# Mutating a nanobody against a Ligilactobacillus bacteriocin immunity protein

The site on this Ligilactobacillus bacteriocin immunity protein posed a problem of mixed chemistry. Its helices put aspartates, lysines and arginines right beside hydrophobic side chains, so a binder had to cover the greasy patches without leaving nearby charges unpartnered.

Target sequence: MINWFSGGKERSKNTIDLLIDLHKSFSDSDSYSEKEVCELIRKYIRELKNPSYPVPYILNNFNLEFSKLLRIYKINLTDYQSNLLKCIRKVSNIRYGFNI

Starting nanobody (VHH): QVQLQESGGGLVQAGGSLRLSCAASGRTFSIPVMGWYRQAPGKERELVATITRSGGTNYADSVRGRFTIARDNAKNTVYLQMNSLNPEDTAVYYCNAATIDDDGDYITYYWGQGTQVTVSS

Structure prediction before any mutation:
């Protein structure tokens, strides 16, 4: 395993916990659109448990797909959901491989 | 397979404080997310606060600054310190735990039976 994955294990655990919290916030609804959001969240939890890429890249893909679902289904986030997403997006903004 | 037991509810005057506790038992290794929800009569259950196993917290806007969630991972226990209580905080408070299987396929939610908090004016 490449050394840069060793530092990502703790970030993966913390990010998985945030995604579980986000999943719960959508899971109280029976709507088809929110079930699709829950499925997307589970997909990325699974990816983070066995990452093929650094965590920031995985989360950037999550953010793009999640934003697409919000647009398609016209979902308005609660303040609680928005706060969780801000936390997740801060992790995705960490750049790796750059010595700036 | 996880059992949750709340305690600490009761009657308190407005402006007062209460501390709720919730102990998790059963298969409780390193629970990813624990939290508190509440349900007032005639209203839907609402999220109050959550805490991750690493200590990250999130609060509903209605309680931010007045309520503090904390956890003791060694005791598998979560606490809700409720300060500056007002009658709108009157509700049954439920403990919640979220777990995930090793493969990440199933997220399971567990609920306590609830504890009544009543804030008199």
């Amino acid at each position: 395993m490449i050394n840069w994955f060793s530092g990502g294990k703790e970030r993966s655990k913390n990010t998985i916990d945030l995604l579980i919290d986000l999943h719960k916030s959508f899971s109280d609804s029976d709507s088809y659109s929110e079930k699709e959001v829950c499925e997307l969240i589970r997909k990325y939890i699974r990816e983070l448990k066995n990452p093929s890429y650094p965590v920031p890249y995985i989360l950037n893909n999550f953010n793009l797909e999640f934003s697409k679902l919000l647009r398609i289904y016209k979902i308005n986030l609660t303040d609680y959901q928005s706060n969780l997403l801000k936390c997740i997006r801060k992790v995705s903004n960490i750049r790796y491989g750059f010595n700036i | 397979q996880v059992q949750l037991q709340e305690s600490g509810g009761g009657l308190v005057q407005a402006g007062g404080s209460l501390r709720l506790s919730c102990a998790a038992s059963g298969r409780t290794f390193s629970i990813p997310v624990m939290g508190w929800y509440r349900q007032a009569p005639g209203k839907e259950r609402e999220l109050v606060a959550t805490i991750t196993r690493s200590g990250g917290t999130n609060y509903a806007d209605s309680v931010r600054g007045r309520f503090t969630i904390a956890r003791d991972n060694a005791k598998n226990t979560v606490y809700l310190q409720m300060n500056s209580l007002n009658p709108e905080d009157t509700a049954v408070y439920y403990c919640n735990a979220a777990t995930i299987d090793d493969d990440g396929d199933y997220i399971t939610y567990y609920w306590g039976q609830g504890t009544q908090v009543t804030v008199s004016s």

Every structure and outcome here was computed, with predicted complexes judged at their interface, and nothing was measured. Numbering runs sequentially along each chain, with no antibody scheme. Mutations were always in the binder, and each variant was built on and compared with the reference, the best design up to that point.

## The CDR3 tip and the contacts around target I20

Introduced into the binder's CDR3, G104L left predicted affinity about the same. The glycine had only grazed target R42, I45, R46 and K49, and leucine merely brushed R42. Binder D105 gained a salt bridge to target K49 while binder I100 lost target I45, perhaps an even trade. The mutation was not kept.

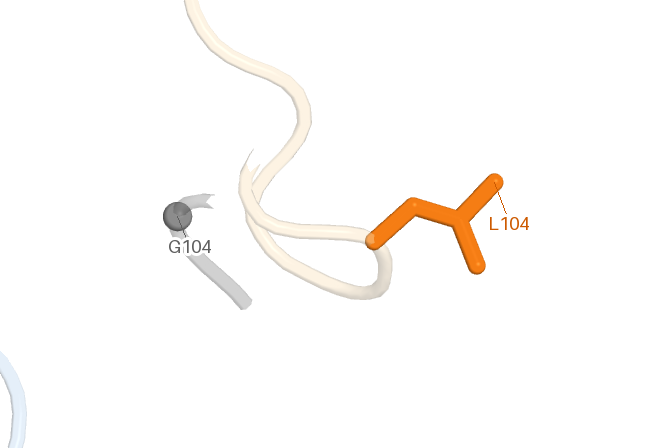
G104L, with the old binder overlaid on the new pose and no target residue near enough to draw; close-ups show old side chains in gray, new ones in orange and target residues in blue. Dashes in these pictures mark polar contacts in a single prediction; only those that persist from model to model count as bonds in the text.

P32I, in CDR1, was examined next, and predicted binding was greatly diminished. Proline had rested against target I20, whereas the isoleucine variant could not be placed reliably. Its branching near the backbone may have disturbed the loop, but no contacts were available to confirm that.

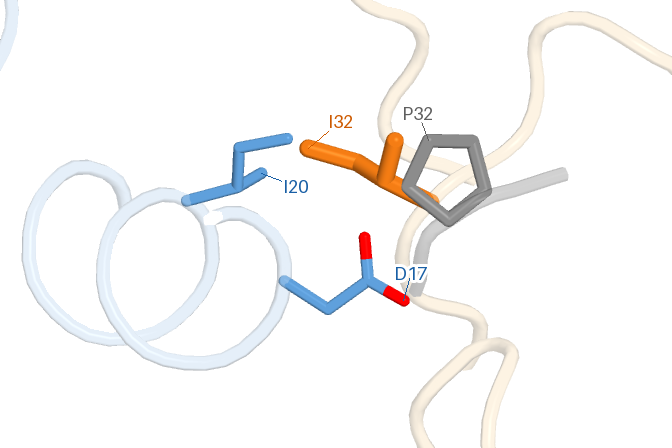
P32I overlaid on the earlier design's pose, beside target D17 and I20.

The binder bearing V33I, also in CDR1, was predicted to engage less tightly than the reference. Valine had nestled against target D17, I20 and D21. Isoleucine gave no trustworthy complex, suggesting little room for an extra carbon.

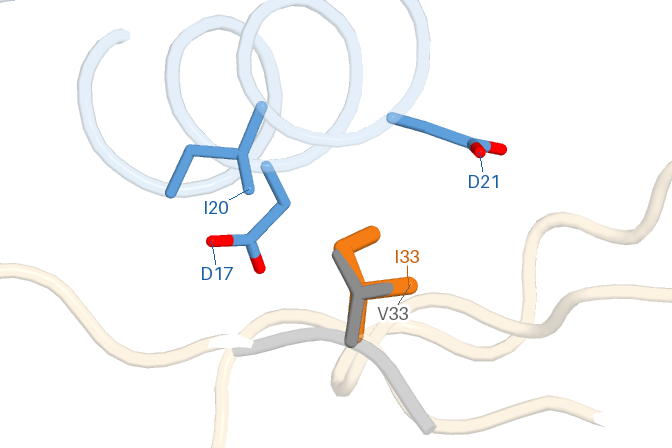
V33I with target D17, I20 and D21.

With T50N in CDR2 and Y109Q in CDR3, the modelled hold loosened sharply. Threonine had hydrogen-bonded to target D21 and Y80, while tyrosine had lain against target H23 and K24, hydrogen-bonding to H23 and the K24 backbone. Both replacements were polar, yet no dependable pose emerged, and the blame could not be divided.

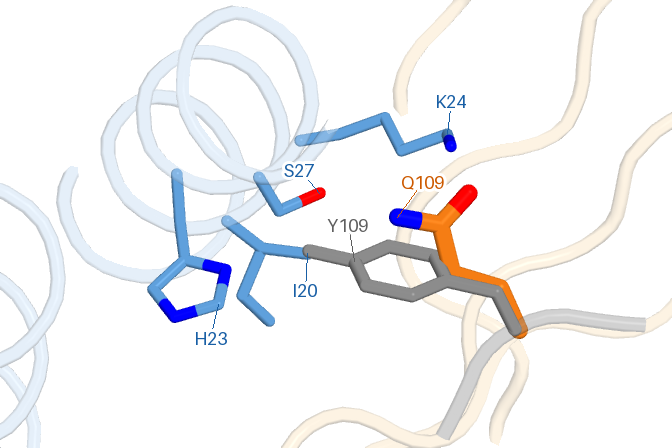
Y109Q overlaid on the earlier design's pose, near target I20, H23, K24 and S27.

G104S, at the CDR3 tip, improved predicted affinity. Where glycine had hardly touched the target, serine made a backbone hydrogen bond to target K49. So did binder D101, and binder D105 gained a salt bridge to target R42, although binder V33 and I100 lost some packing. A small polar residue plausibly settled the loop against this basic patch. This variant became the reference.

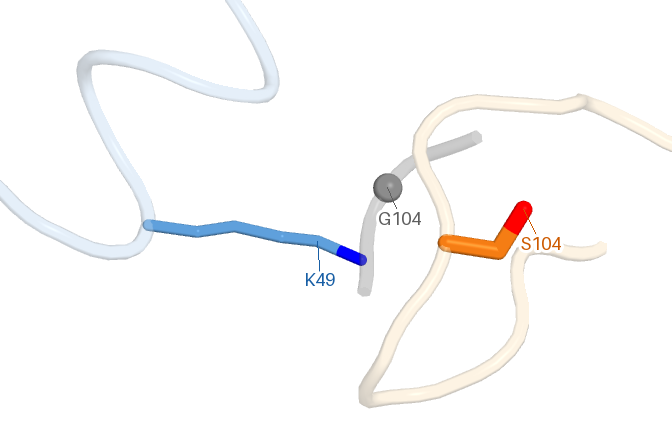
G104S with target K49.

## CDR1 and CDR2 around target D17

P32L was then tested together with R53I in CDR2, and computed binding was severely diminished. The pair replaced the proline against target I20 and removed arginine's salt bridge to target D17. With no reliable pose, neither mutation could be singled out.

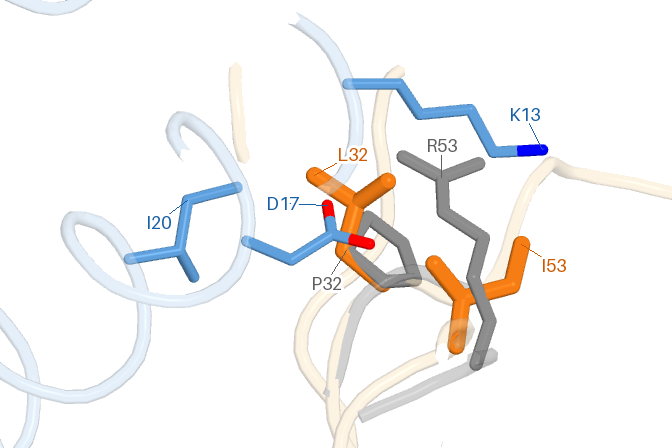
R53I and P32L overlaid on the earlier design's pose, with target K13, D17 and I20.

The binder carrying R53S alone engaged less tightly than the reference in the model. Serine hydrogen-bonded to target K13 and D17, but these neutral bonds apparently could not replace arginine's charge pairing and packing with D17.

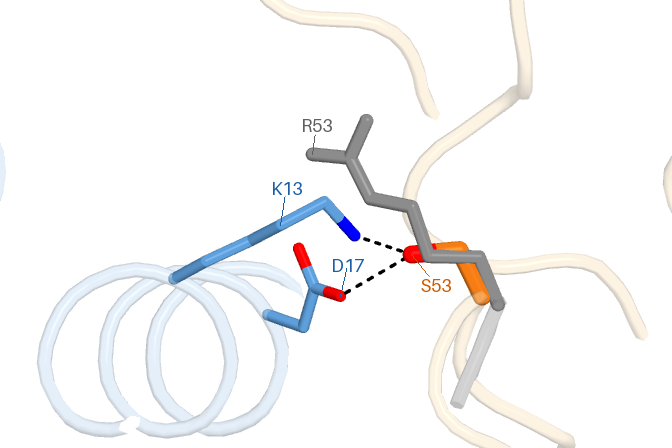
R53S with target K13 and D17.

With T52W in CDR2, the predicted hold tightened greatly. Threonine had touched only target D17. Tryptophan reached target L18, D21, L84 and C87 and hydrogen-bonded to D21, while binder T50 lost its own bond to that aspartate. The indole probably suited the spot because it could cover hydrophobic surface while offering an NH to the neighboring acid. This became the new reference.

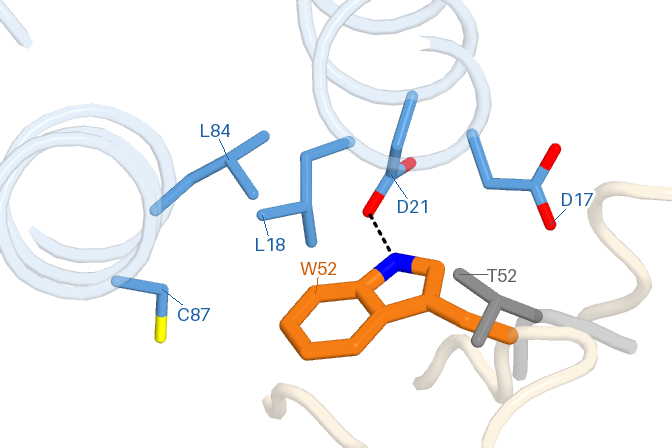
T52W with target D17, L18, D21, L84 and C87.

## CDR3 against target I20 and K49

Introducing I100V into CDR3 roughly conserved predicted affinity. Isoleucine had contacted target I20 and K49, and the shorter valine kept only I20. Binder I107 picked up target I45 and binder T50 bonded to target K24, which may have compensated. The reference kept isoleucine.

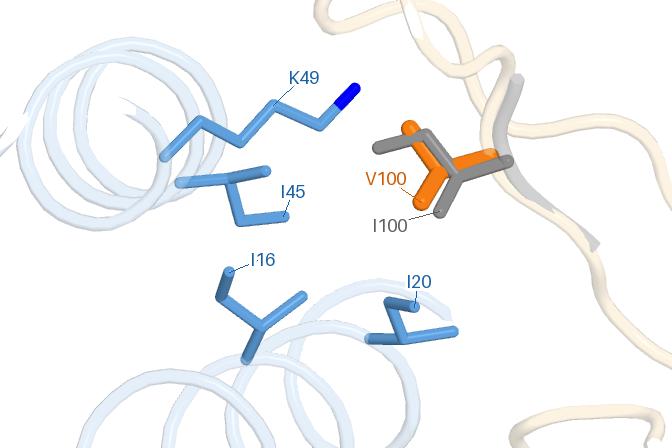
I100V with target I16, I20, I45 and K49.

The reversion S104G diminished modelled binding. The backbone bond from this position to target K49 vanished, and binder D105 and I107 lost packing on target R42 and I20, respectively, although binder I100 regained target I45. This supported the idea that serine steadied the loop, and serine stayed.

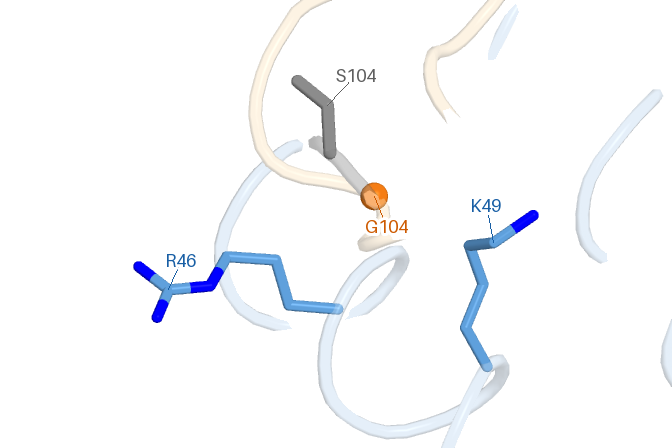
S104G with target R46 and K49.

The I100D variant was predicted to engage far less tightly than the reference, and it yielded no credible pose. Isoleucine had lain against target I20 and K49. Even with that lysine nearby, burying a carboxylate against I20 was probably too costly.

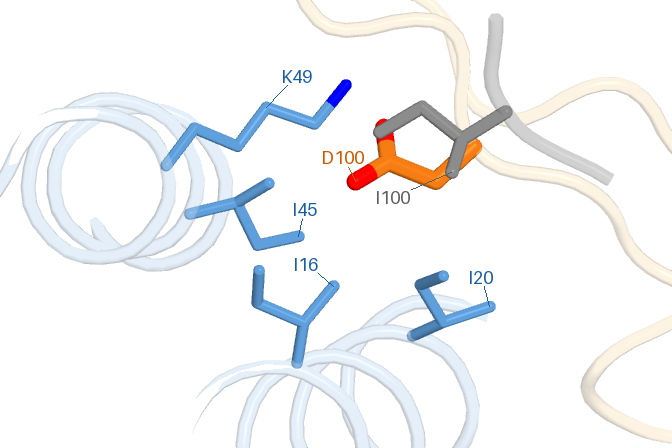
I100D overlaid on the earlier design's pose, with target I16, I20, I45 and K49.

## CDR2 and CDR3 along the target's helices

With R53S retried alongside W52, the computed hold loosened. Serine hydrogen-bonded to target D17, but the salt bridge was gone, and binder W52 slipped off target C87. A new bond from binder T50 to target K24 evidently did not make up for that.

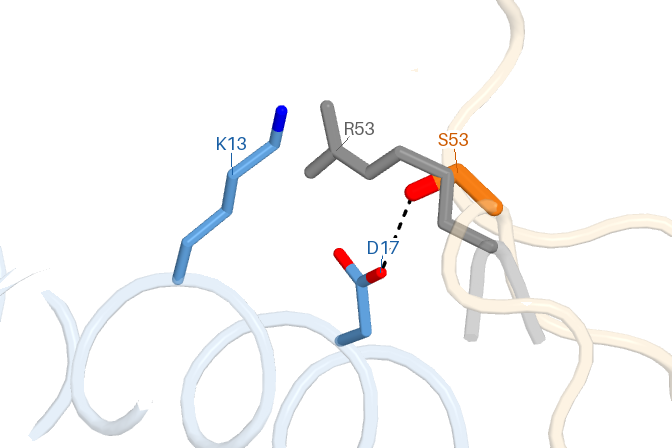
R53S with target K13 and D17.

Introduced together, R53S and I100V compromised predicted affinity. Serine traded the salt bridge for hydrogen bonding to target D17, and valine kept target I20 but lost K49. Binder L47 and T50 gained contacts around target D21 and K24. Given the single mutants, the missing arginine was the likelier cause.

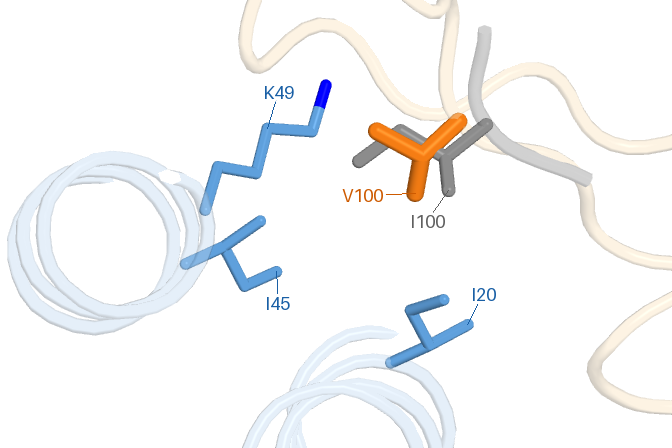
I100V in the double mutant, with target I20, I45 and K49.

S54N in CDR2 was examined with T99N in CDR3, and predicted binding was essentially unaffected. N54 leaned on target N14, which serine had only skimmed, while position 99 made no lasting contact before or after. Neither mutation was carried forward.

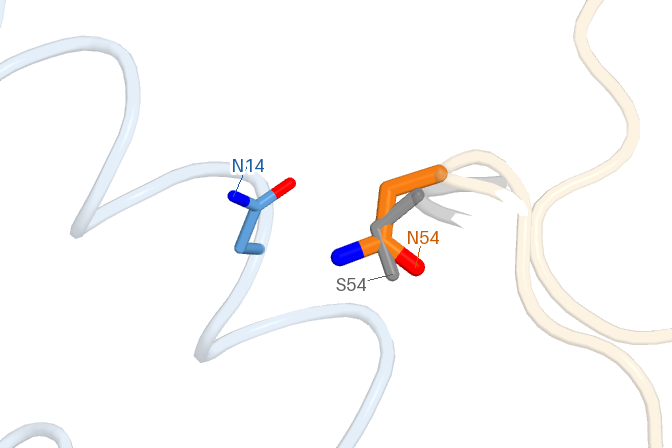
S54N with target N14.

The binder bearing D103N in CDR3 was expected to engage about as tightly as the reference. Aspartate and asparagine each only grazed target K49, so this charge seemed to contribute little. The reference stood.

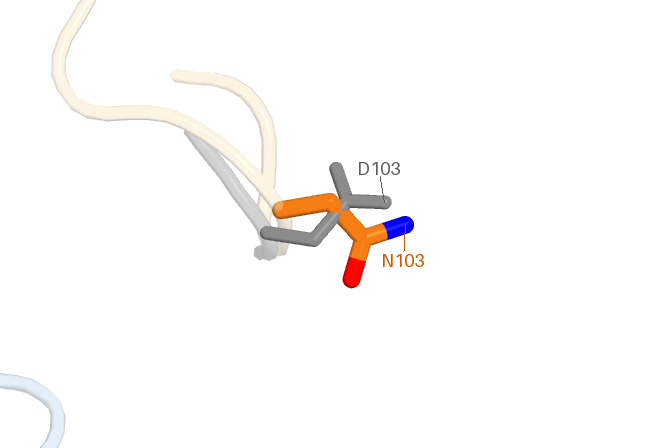
D103N, with no target residue near enough to draw.

With I100F, the modelled hold loosened. Phenylalanine kept target I20 and K49 and added I45, but binder D101 and S104 lost their backbone bonds to K49, and binder D105 no longer packed against target R42. The ring probably displaced the loop, costing more than its extra packing gained.

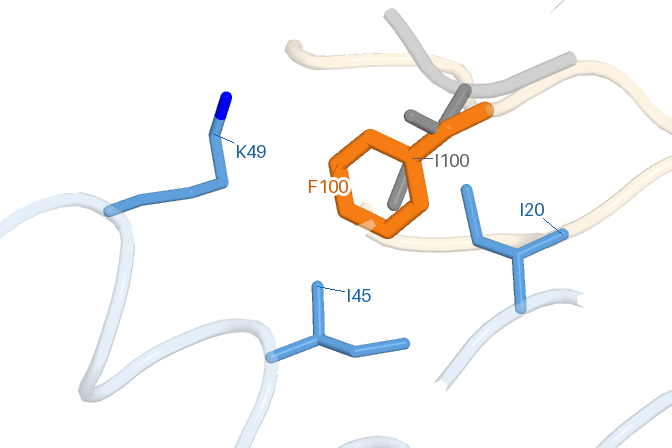
I100F with target I20, I45 and K49.

R53V badly compromised predicted affinity and left no convincing pose. Valine could offer target D17 neither arginine's charge nor serine's hydrogen bond, which may explain why it fared worse than either.

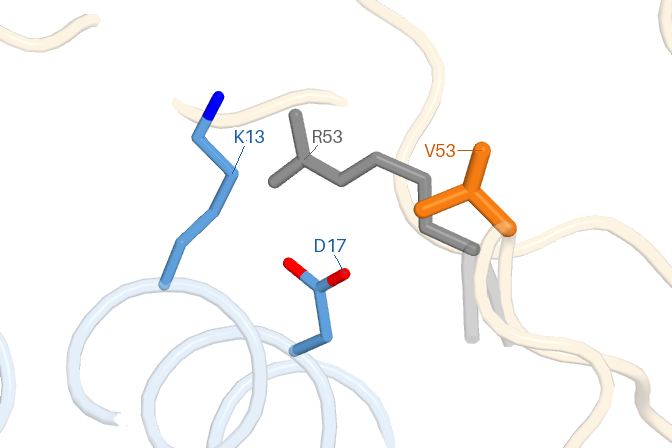
R53V overlaid on the earlier design's pose, with target K13 and D17.

## CDR1, the CDR3 tip and the surface near target K24

P32F and D103S were examined together, and computed binding was enhanced. Phenylalanine gave up proline's contact with target I20 and found no steady partner, while serine, like aspartate, only grazed target K49. Binder L47 gained target K24 and S25, and binder T50 regained its bond to target D21, though binder V33 lost D21 and binder W52 lost target C87. The mutated residues' own contacts did not explain the gain, and neither was tested alone. Both entered the reference.

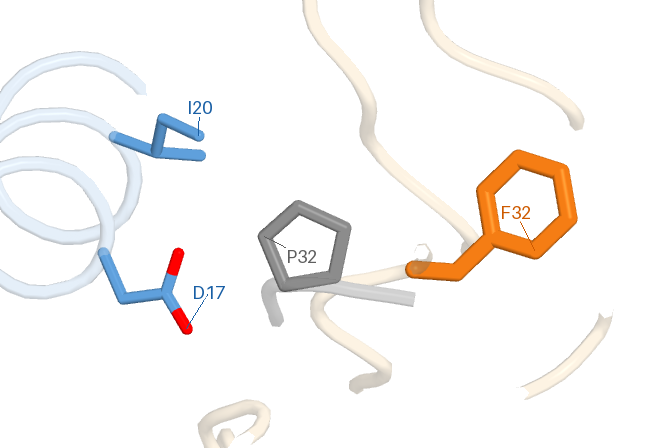
P32F with target D17 and I20.

The binder carrying G35E in CDR1 was predicted to engage far less tightly than the reference, with no reliable pose. Glycine had only just reached target K24. Glutamate might have paired with that lysine, but more likely crowded the interface or repelled target D21. It was dropped.

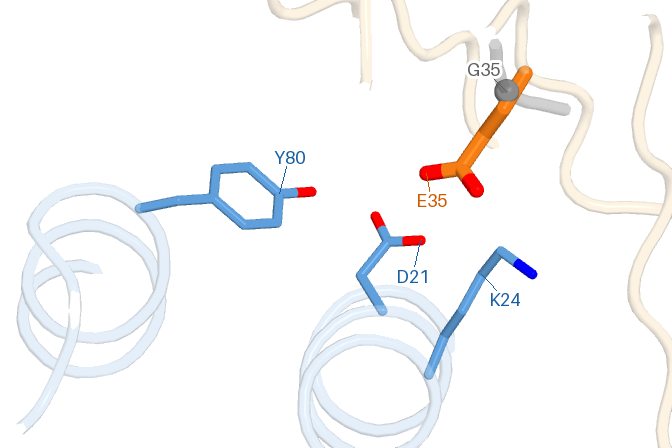
G35E overlaid on the earlier design's pose, with target D21, K24 and Y80.

## What this target wants from a binder

The best design carried P32F, T52W, D103S and G104S. It was predicted to bind far better than the starting nanobody, with a confidently modelled interface.

Final sequence: QVQLQESGGGLVQAGGSLRLSCAASGRTFSIFVMGWYRQAPGKERELVATIWRSGGTNYADSVRGRFTIARDNAKNTVYLQMNSLNPEDTAVYYCNAATIDDSSDYITYYWGQGTQVTVSS

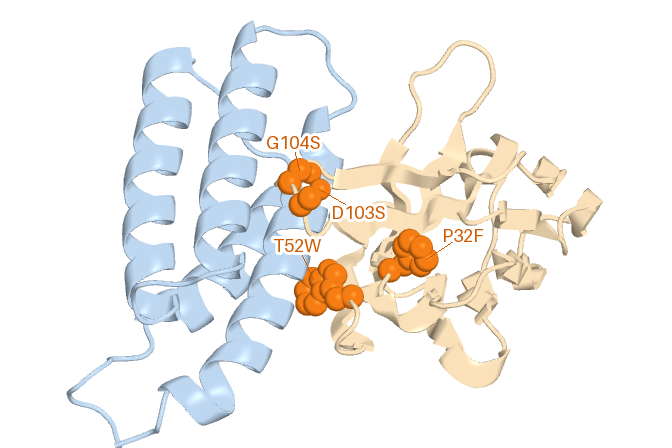
The whole final complex, with the target pale blue, the binder pale orange and the side chains that differ from the start as orange spheres.

In CDR2, the predictions favored tryptophan at 52, covering target L18 and L84 while bonding to D21, and arginine at 53, paired with target D17. In CDR3, they favored a medium aliphatic residue at 100 against target I20, and serine at 104, where the loop backbone bonded to target K49. Position 103 tolerated losing its charge.

Binder V33 on target I20, T50 and N58 at target Y80, D105 at target R46, and Y109 against target H23 and K24 also carried the modelled interface, though only V33 was tested alone.

The predictions argued against serine or valine at 53, an acid or a phenyl ring at 100, isoleucine at 32 or 33, glutamate at 35, and T50N combined with Y109Q. Overall, they favored added bulk where it met open hydrophobic surface and left the surrounding charges with partners.